Side-chain edits in a nanobody modelled against a DUF4157 protein

The target was a DUF4157 domain-containing protein from Prevotellaceae, possibly a single domain of it: MIILRTKWFPKKKYIAFAFFYFIFVRHGTKLTENVIRHETIHWRQEVELLFIFNYLLYSLEYLIRIIAECRKGGRLWPTRKMVDAAYRNISFEREAYRNEYNKNYLKTRRPYSWIKYIRKK

The starting nanobody, numbered sequentially along its chain, was: QVQLQESGGGLVQAGGSLRLSCKASGIDIEDYEMTWYRQAPGKERELVALIRWDGSIYTVDSVKGRFTISRDNVQNTVYLEMNNLKPEDTAVYYCNAQLPHYDPDYWGQGTQVTVSS

The predicted pose of the binder on its target:
């Protein structure tokens, strides 16, 4: 896993972004242990789903949750708040956020642990 | 515009208790990661405790069991219950609101906590 620092990517709202064997970190940001662990959890999710299937499932779940947010709010187009809420509830993201401060998580993580986070709760 | 206003600080004897409050306006705290930081004189600001949008909590080991973070989404307020206070807990305590892995969005002005022996 290779860490790359750039000035222009990730965009302003993001500190780090994982793709294949790379973690892209915005130049000038501190890379704390919890952020590294968070992105490493994503890397594990990518590897066990052969990368491409992770990206496909991630995108599909994201779209489904955006649609659900729109239906809950009675709107045809998502607001930024709805998109952010959908993002935070993606199963892959929920696994990463809930375990990013657990120093032993990566040692004990079983493959496909993100499945436990598909349902709310 | 977004404002975070801390309150509840003060002077307390060792072993005592305080409850800090962080009242937010301009955001709904239930959508944010709400974090308490502290900064002692001559030291860097350090994370104390946080509570996420889903109610999950993290507390640093040095205050685990003594400090409890909570929130009231109706009052739009985050709390830090501090028990069994020690002189080393003396610091300015700051409330922070952010979406994780983004640049910090919002900070309060801080409230002083002083613990005397």
């Amino acid at each position: 896993m290779i860490i790359l620092r750039t000035k222009w990517f990730p965009k302003k709202k993001y500190i780090a972004f994982a793709f294949f064997y790379f973690i892209f970190v915005r130049h000038g940001t501190k890379l704390t242990e919890n952020v590294i662990r968070h992105e490493t959890i994503h890397w594990r999710q990518e590897v066990e789903l052969l990368f491409i299937f992770n990206y496909l499932l991630y995108s599909l779940e994201y779209l489904i949750r955006i649609i659900a947010e729109c239906r809950k709010g009675g709107r045809l187009w998502p607001t930024r708040k709805m998109v952010d809420a959908a993002y935070r509830n993606i199963s892959f993201e929920r696994e990463a956020y809930r375990n990013e401060y657990n120093k032993n998580y990566l040692k004990t993580r079983r493959p496909y642990s993100w499945i436990k986070y598909i349902r709310k709760k | 515009q977004v404002q975070l206003q801390e309150s509840g600080g003060g002077l307390v004897q060792a072993g005592g208790s305080l409850r800090l409050s962080c009242k937010a306006s301009g955001i709904d705290i239930e959508d944010y990661e709400m974090t308490w930081y502290r900064q002692a004189p001559g030291k860097e600001r350090e994370l104390v405790a946080l509570i996420r949008w889903d109610g999950s909590i993290y507390t640093v080991d040095s205050v685990k069991g003594r400090f409890t973070i909570s929130r009231d989404n109706v009052q739009n307020t985050v709390y830090l219950e501090m028990n069994n206070l020690k002189p080393e807990d003396t610091a300015v305590y700051y409330c922070n609101a952010q979406l994780p892995h983004y640049d910090p969005d919002y900070w309060g002005q801080g409230t002083q906590v002083t613990v005397s022996s």

Nothing was tested at the bench, and all structures and effects on binding are a model's predictions.

What D31E+D54Q did to the predicted binding of the starting design, the first template, was weaken it greatly. D31 in CDR1 had formed salt bridges with target K81 and R88, and D54 in CDR2 another with target R98. Glutamate kept the charge on a longer chain, while glutamine removed it. The variant could not be placed reliably on the target, so its contacts offered no explanation, and it was discarded.

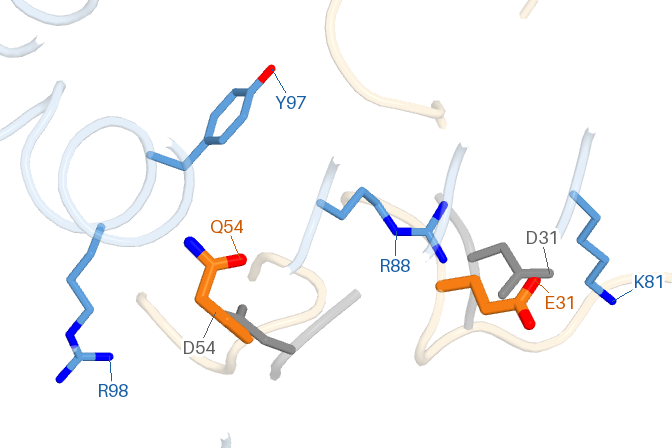
D31E+D54Q with target K81, R88, Y97 and R98, showing old side chains in gray, new ones in orange and target residues in blue. These views use one predicted model apiece and draw its polar contacts as dashes; only those that persist from model to model count as bonds in the text.

In comparison to the template, the binder carrying P100N+H101L in CDR3 showed a gain in predicted affinity. P100 had rested against target Y97, whereas asparagine lay against target Y87 and hydrogen-bonded to R88. Leucine kept the histidine's packing on target V35, H38 and Y97, lost its hydrogen bonds to I15, H38 and E100, and made a backbone hydrogen bond to Y97. The backbone of binder L99 also bonded to target R88. The new polar contacts may have outweighed the losses, though neither edit could be credited alone. This variant became the template.

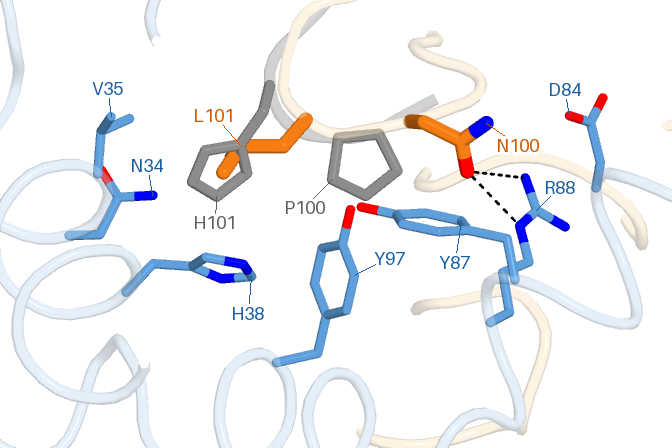
H101L+P100N with target V35, H38, Y87, R88 and Y97.

The model suggested that R52N+W53F+N100G severely hindered recognition of the target. R52 in CDR2 had packed on target Y97, hydrogen-bonded to its backbone and formed a salt bridge with target E100; the shorter, neutral asparagine only grazed Y97. Phenylalanine preserved the tryptophan's packing on target R88 and Y97, but glycine gave up the contacts with target Y87 and R88. Two loops thus lost contacts at once, and the template was kept.

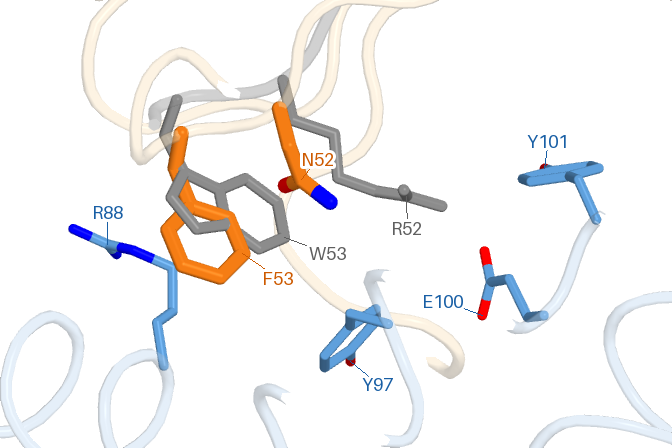
W53F+R52N with target R88, Y97, E100 and Y101.

What S56Y+L101H+D103S did to predicted binding was strengthen it. Serine at CDR2 position 56 had hardly reached target R98, but tyrosine packed against it, as aromatic rings often do with arginine. The restored H101 still lay against target V35, H38 and Y97 and regained its hydrogen bond to target E100. CDR3 position 103 remained peripheral. Elsewhere, binder D28 and D31 gained salt bridges to target K81 and R88, while L99 and N100 lost their bonds to R88. The three edits shared the credit and were carried forward as the new template.

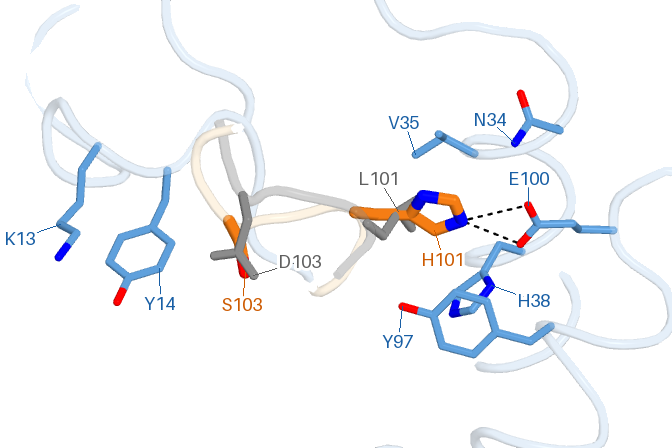
L101H+D103S with target K13, Y14, V35, H38, Y97 and E100.

Compared with this template, the binder carrying Y56W showed essentially no change in predicted affinity. Tryptophan lay against target R98 just as tyrosine had, so the larger ring apparently had little more to offer. Tyrosine was retained.

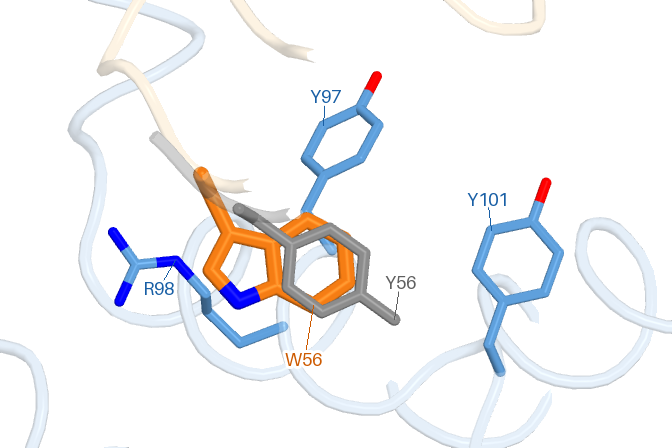
Y56W with target Y97, R98 and Y101.

According to the model, R52G+Y56F hindered recognition of the target. Phenylalanine maintained the packing on target R98, but glycine had no side chain with which to replace the arginine's contacts with target Y97 and E100. That loss was the likelier cause, although the edits were not separated. Neither was adopted.

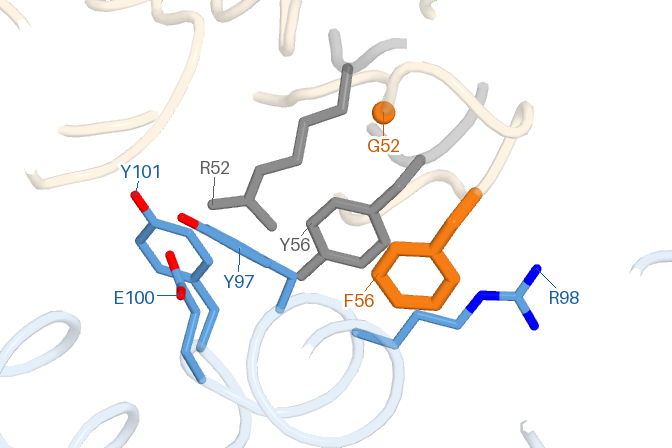
R52G+Y56F with target Y97, R98, E100 and Y101.

The predicted effect of D31W+R52L was to weaken binding sharply. Tryptophan spread over target K81, A85 and R88 and made a backbone hydrogen bond to R88, but forfeited the aspartate's salt bridges. Leucine still packed on target Y97, without the arginine's hydrogen bond or its bridge to target E100. Nonpolar contact seemed a poor substitute for charge pairing at one or both sites, and the template stood.

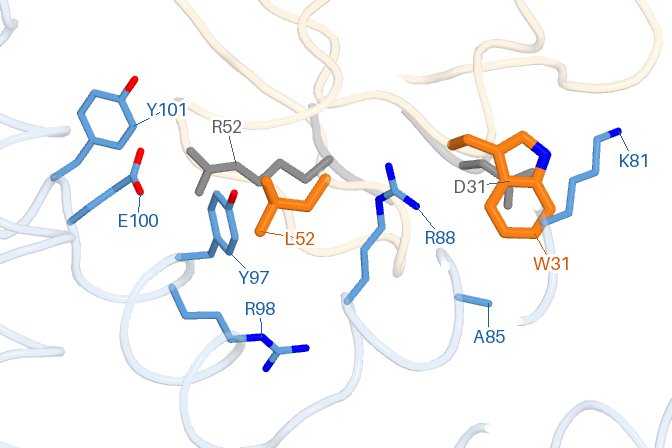
D31W+R52L with target K81, A85, R88, Y97 and E100.

Relative to the template, the binder carrying R52G+P104D showed a loss of predicted affinity. Glycine again left position 52 without a lasting contact. In CDR3, proline had packed on target K13, which aspartate only brushed despite its complementary charge. A new salt bridge between binder D54 and target R94 evidently did not compensate, and the variant was set aside.

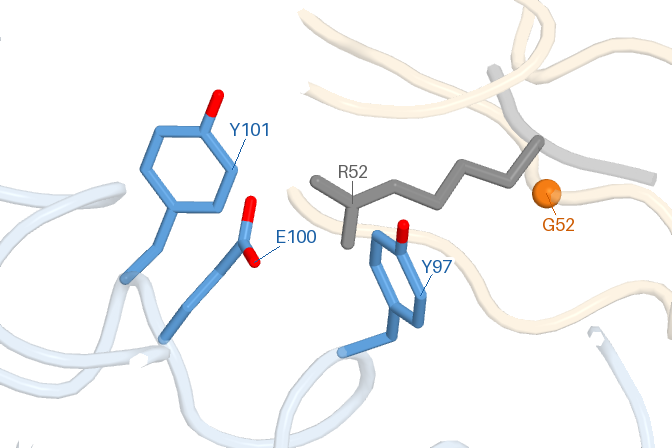
R52G with target Y97, E100 and Y101.

The model indicated that R52Y+D54F impaired recognition of the target. Tyrosine reproduced much of the arginine's role, packing on target Y97 and hydrogen-bonding to its backbone and to target E100. Phenylalanine lay against target Y97 and R98 in place of the aspartate's bridge to R98. Both positions stayed in contact but lost their ion pairs, which suggested that charge mattered beyond simply filling the space. The template was unchanged.

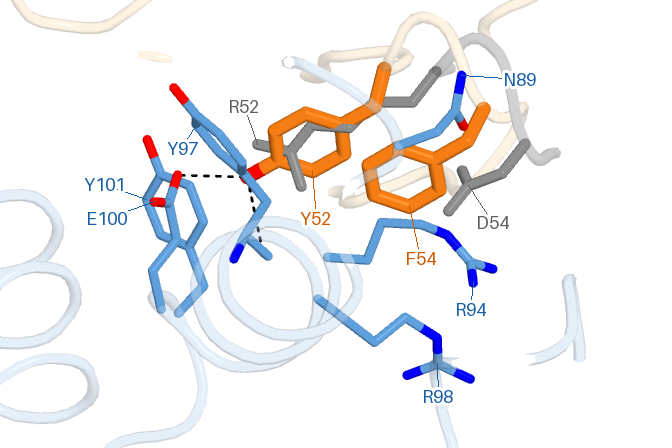
R52Y+D54F with target R94, Y97, R98 and E100.

What Y56S+N100G+S103Y did to predicted binding was leave it about as it was. Serine gave up the packing on target R98, and glycine replaced an asparagine that by then only skimmed target Y87 and Y97. Tyrosine at position 103 packed on and hydrogen-bonded to target D84, while binder P104 lost its contact with target K13. Gains and losses may have cancelled, and the edits were not kept.

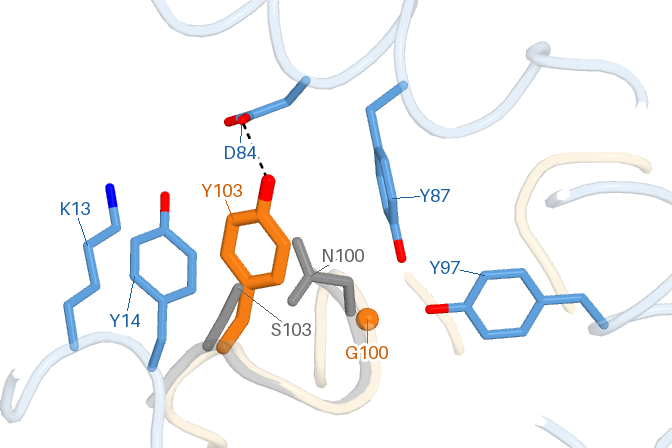
S103Y+N100G with target K13, Y14, D84, Y87 and Y97.

In comparison to the template, the binder carrying Y58S showed a large loss of predicted affinity. Y58 in CDR2 had packed against target Y101, which the small serine could scarcely reach. Binder L47, in the framework, gained contact with the same target tyrosine without rescuing the variant. Because this was a single edit, it pointed directly to the value of the ring at position 58, and Y58 stayed.

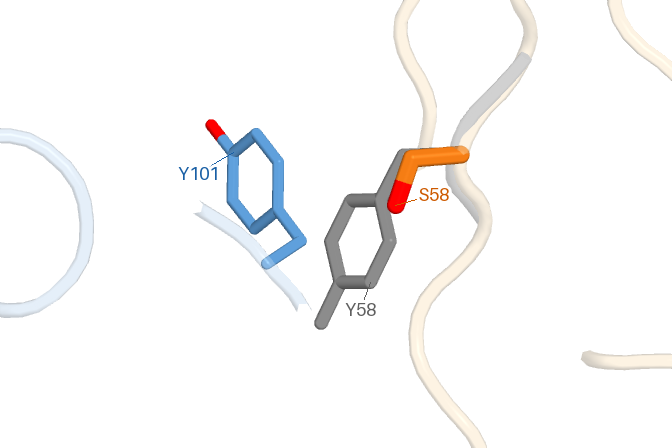
Y58S with target Y101.

The model suggested that D54N+S103G hindered recognition of the target. Asparagine resembles aspartate in shape but carries no charge, and it lost the bridge to target R98 without finding another steady partner. Glycine at position 103 was as marginal to the interface as serine had been. Binder D31 also lost its bridge to target R88. The missing ion pairs were a plausible cause, and the variant was dropped.

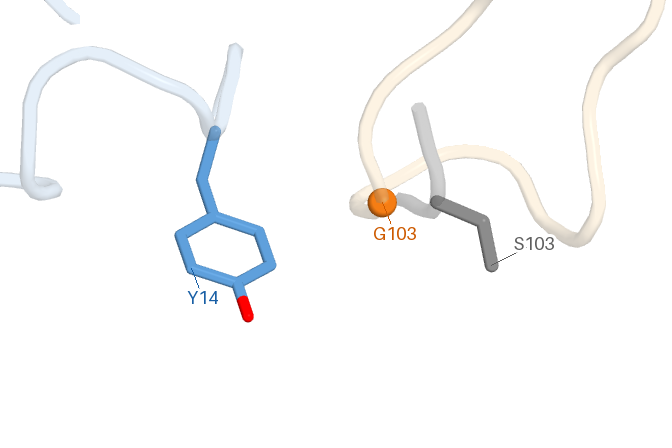
S103G with target Y14.

What D54W+Y56F did to predicted binding was weaken it severely. Tryptophan exchanged the salt bridge for packing on target Y97 and R98. At the same time, F56 made no stable contact and binder R52 no longer packed on target Y97. Since F56 had reached target R98 in an earlier variant, the bulky tryptophan may have crowded its neighbours. The template was retained.

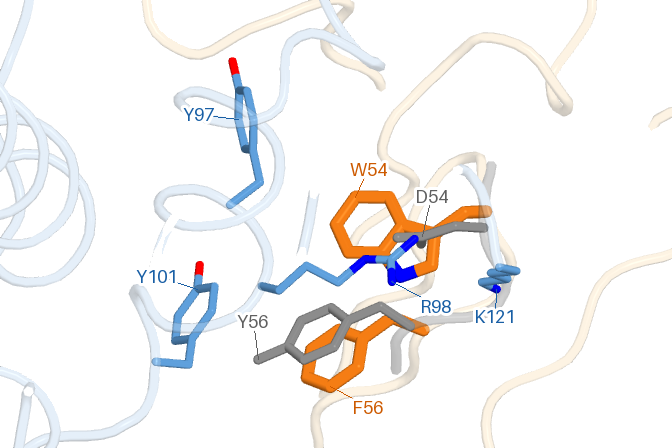
D54W+Y56F with target Y97, R98 and Y101.

Set against the template, the binder carrying Y102W in CDR3 showed no appreciable change in predicted affinity. Tyrosine had packed on target A16 and hydrogen-bonded to E39. Tryptophan kept both interactions, extended the packing to target Y14, I15, V35 and E39, and bonded backbone to backbone with Y14. The contacts did not explain why this broader footprint brought no benefit. Y102 was kept.

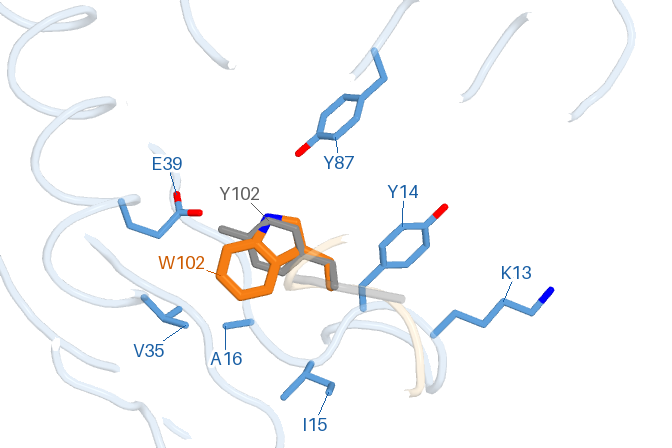
Y102W with target Y14, I15, A16, V35 and E39.

In the model, R52N+Y58W+H101Y greatly hindered recognition of the target. Asparagine lost the arginine's hold on target Y97 and E100. Tryptophan still packed on target Y101, and tyrosine at binder position 101 kept the histidine's partners while adding a hydrogen bond to target N34. The clearest loss was therefore at position 52, although the two larger rings might also have fitted poorly. None of the edits was carried forward.

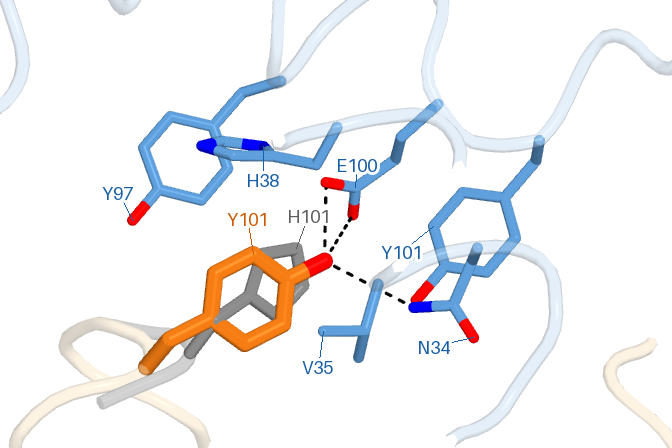
H101Y with target N34, V35, H38, Y97 and E100.

What N100F did to predicted binding was strengthen it. Asparagine had made only glancing contact with target Y87 and Y97, whereas phenylalanine packed against target Y14, D84 and Y87. Nearby, binder Y102 gained packing on target I15 and V35. The ring probably filled space by the target's tyrosines that the smaller residues had left unused. This single edit was adopted into the template.

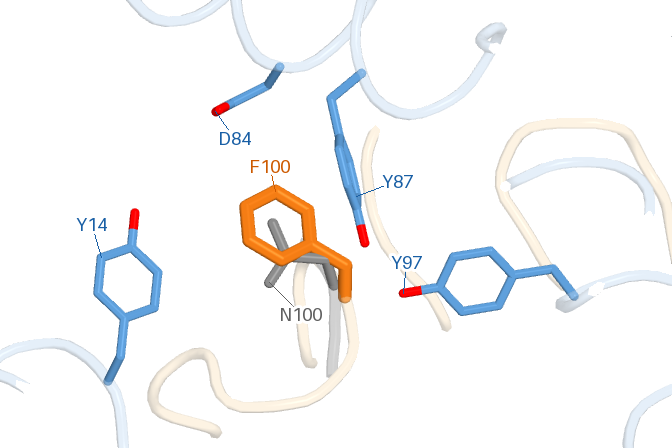
N100F with target Y14, D84, Y87 and Y97.

In comparison to the new template, the binder carrying W53K+H101I showed a steep loss of predicted affinity. W53 in CDR2 had lain against target R88 and Y97. Lysine formed a salt bridge with target D84, but lost Y97 and brought a positive charge close to R88. Isoleucine kept the histidine's packing without its hydrogen bonds to target Y97 and E100. Binder D28 and D31 also lost their bridges to target K81 and R88. Repulsion and lost polar contacts may both have contributed, and the variant was rejected.

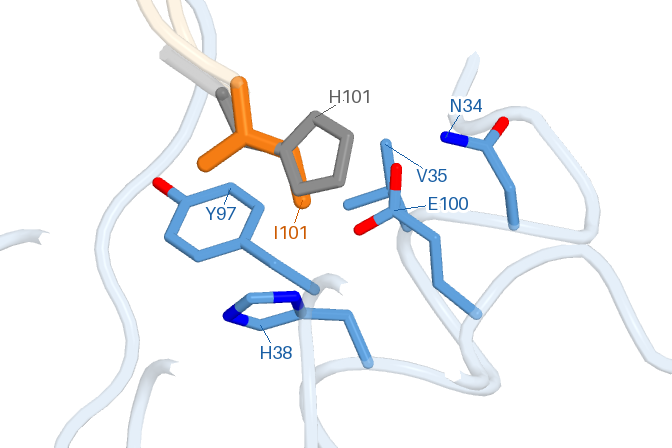
H101I with target V35, H38, Y97 and E100.

The model suggested that R52S hindered recognition of the target. Serine made no lasting contact, giving up the packing on target Y97, the hydrogen bond to its backbone and the salt bridge with target E100. This edit isolated position 52 and supported the inference that losing the arginine had contributed to the earlier declines. R52 was retained.

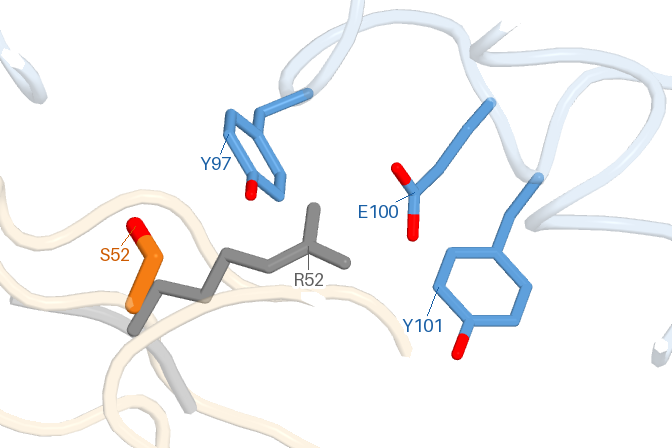
R52S with target Y97, E100 and Y101.

The best design overall was the template established by N100F, which differed from the start by S56Y+P100F+D103S. It was predicted to bind far better than the starting nanobody, with a confidently modelled interface, and its sequence was: QVQLQESGGGLVQAGGSLRLSCKASGIDIEDYEMTWYRQAPGKERELVALIRWDGYIYTVDSVKGRFTISRDNVQNTVYLEMNNLKPEDTAVYYCNAQLFHYSPDYWGQGTQVTVSS

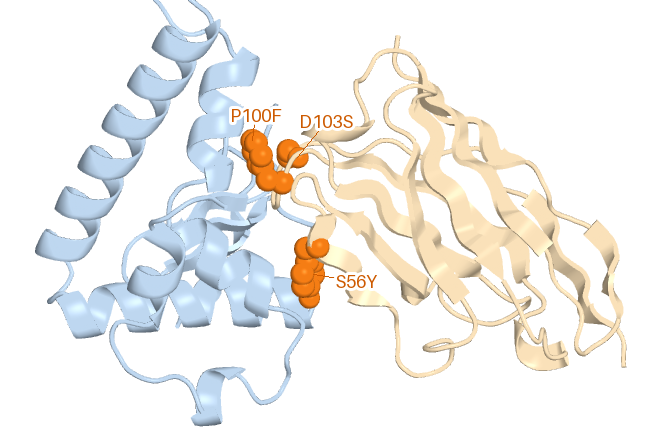
The whole final complex, with the target in pale blue, the binder in pale orange and the side chains that differ from the start as orange spheres.

For this target, the predictions favor a binder that combines matched charges with well-placed rings. Binder R52 has the most consistent support, since every variant that replaced it fared worse; its long, positive side chain lies on target Y97 and reaches target E100. Aspartates at binder positions 28, 31 and 54 suit the target's basic K81, R88 and R98, although D28 was never edited and the other two were changed only alongside other edits.

Among the rings, single edits support tyrosine at binder position 58, against target Y101, and phenylalanine at binder position 100, against target Y14 and Y87. With less direct evidence, the predictions also favor binder W53 against target R88 and Y97, and an aromatic residue at position 56 against target R98. Binder H101 both packs on target V35, H38 and Y97 and bonds to target E100, though leucine there also appeared in an improved variant. Tyrosine or tryptophan serves at binder position 102, beside target A16 and E39, while position 103 appears less critical.

The predictions disfavor trading salt bridges for neutral or bulky side chains, shrinking position 52 or 58, and adding positive charge beside target R88. Enlarging a ring that is already well placed, as at binder positions 56 and 102, offers no expected gain.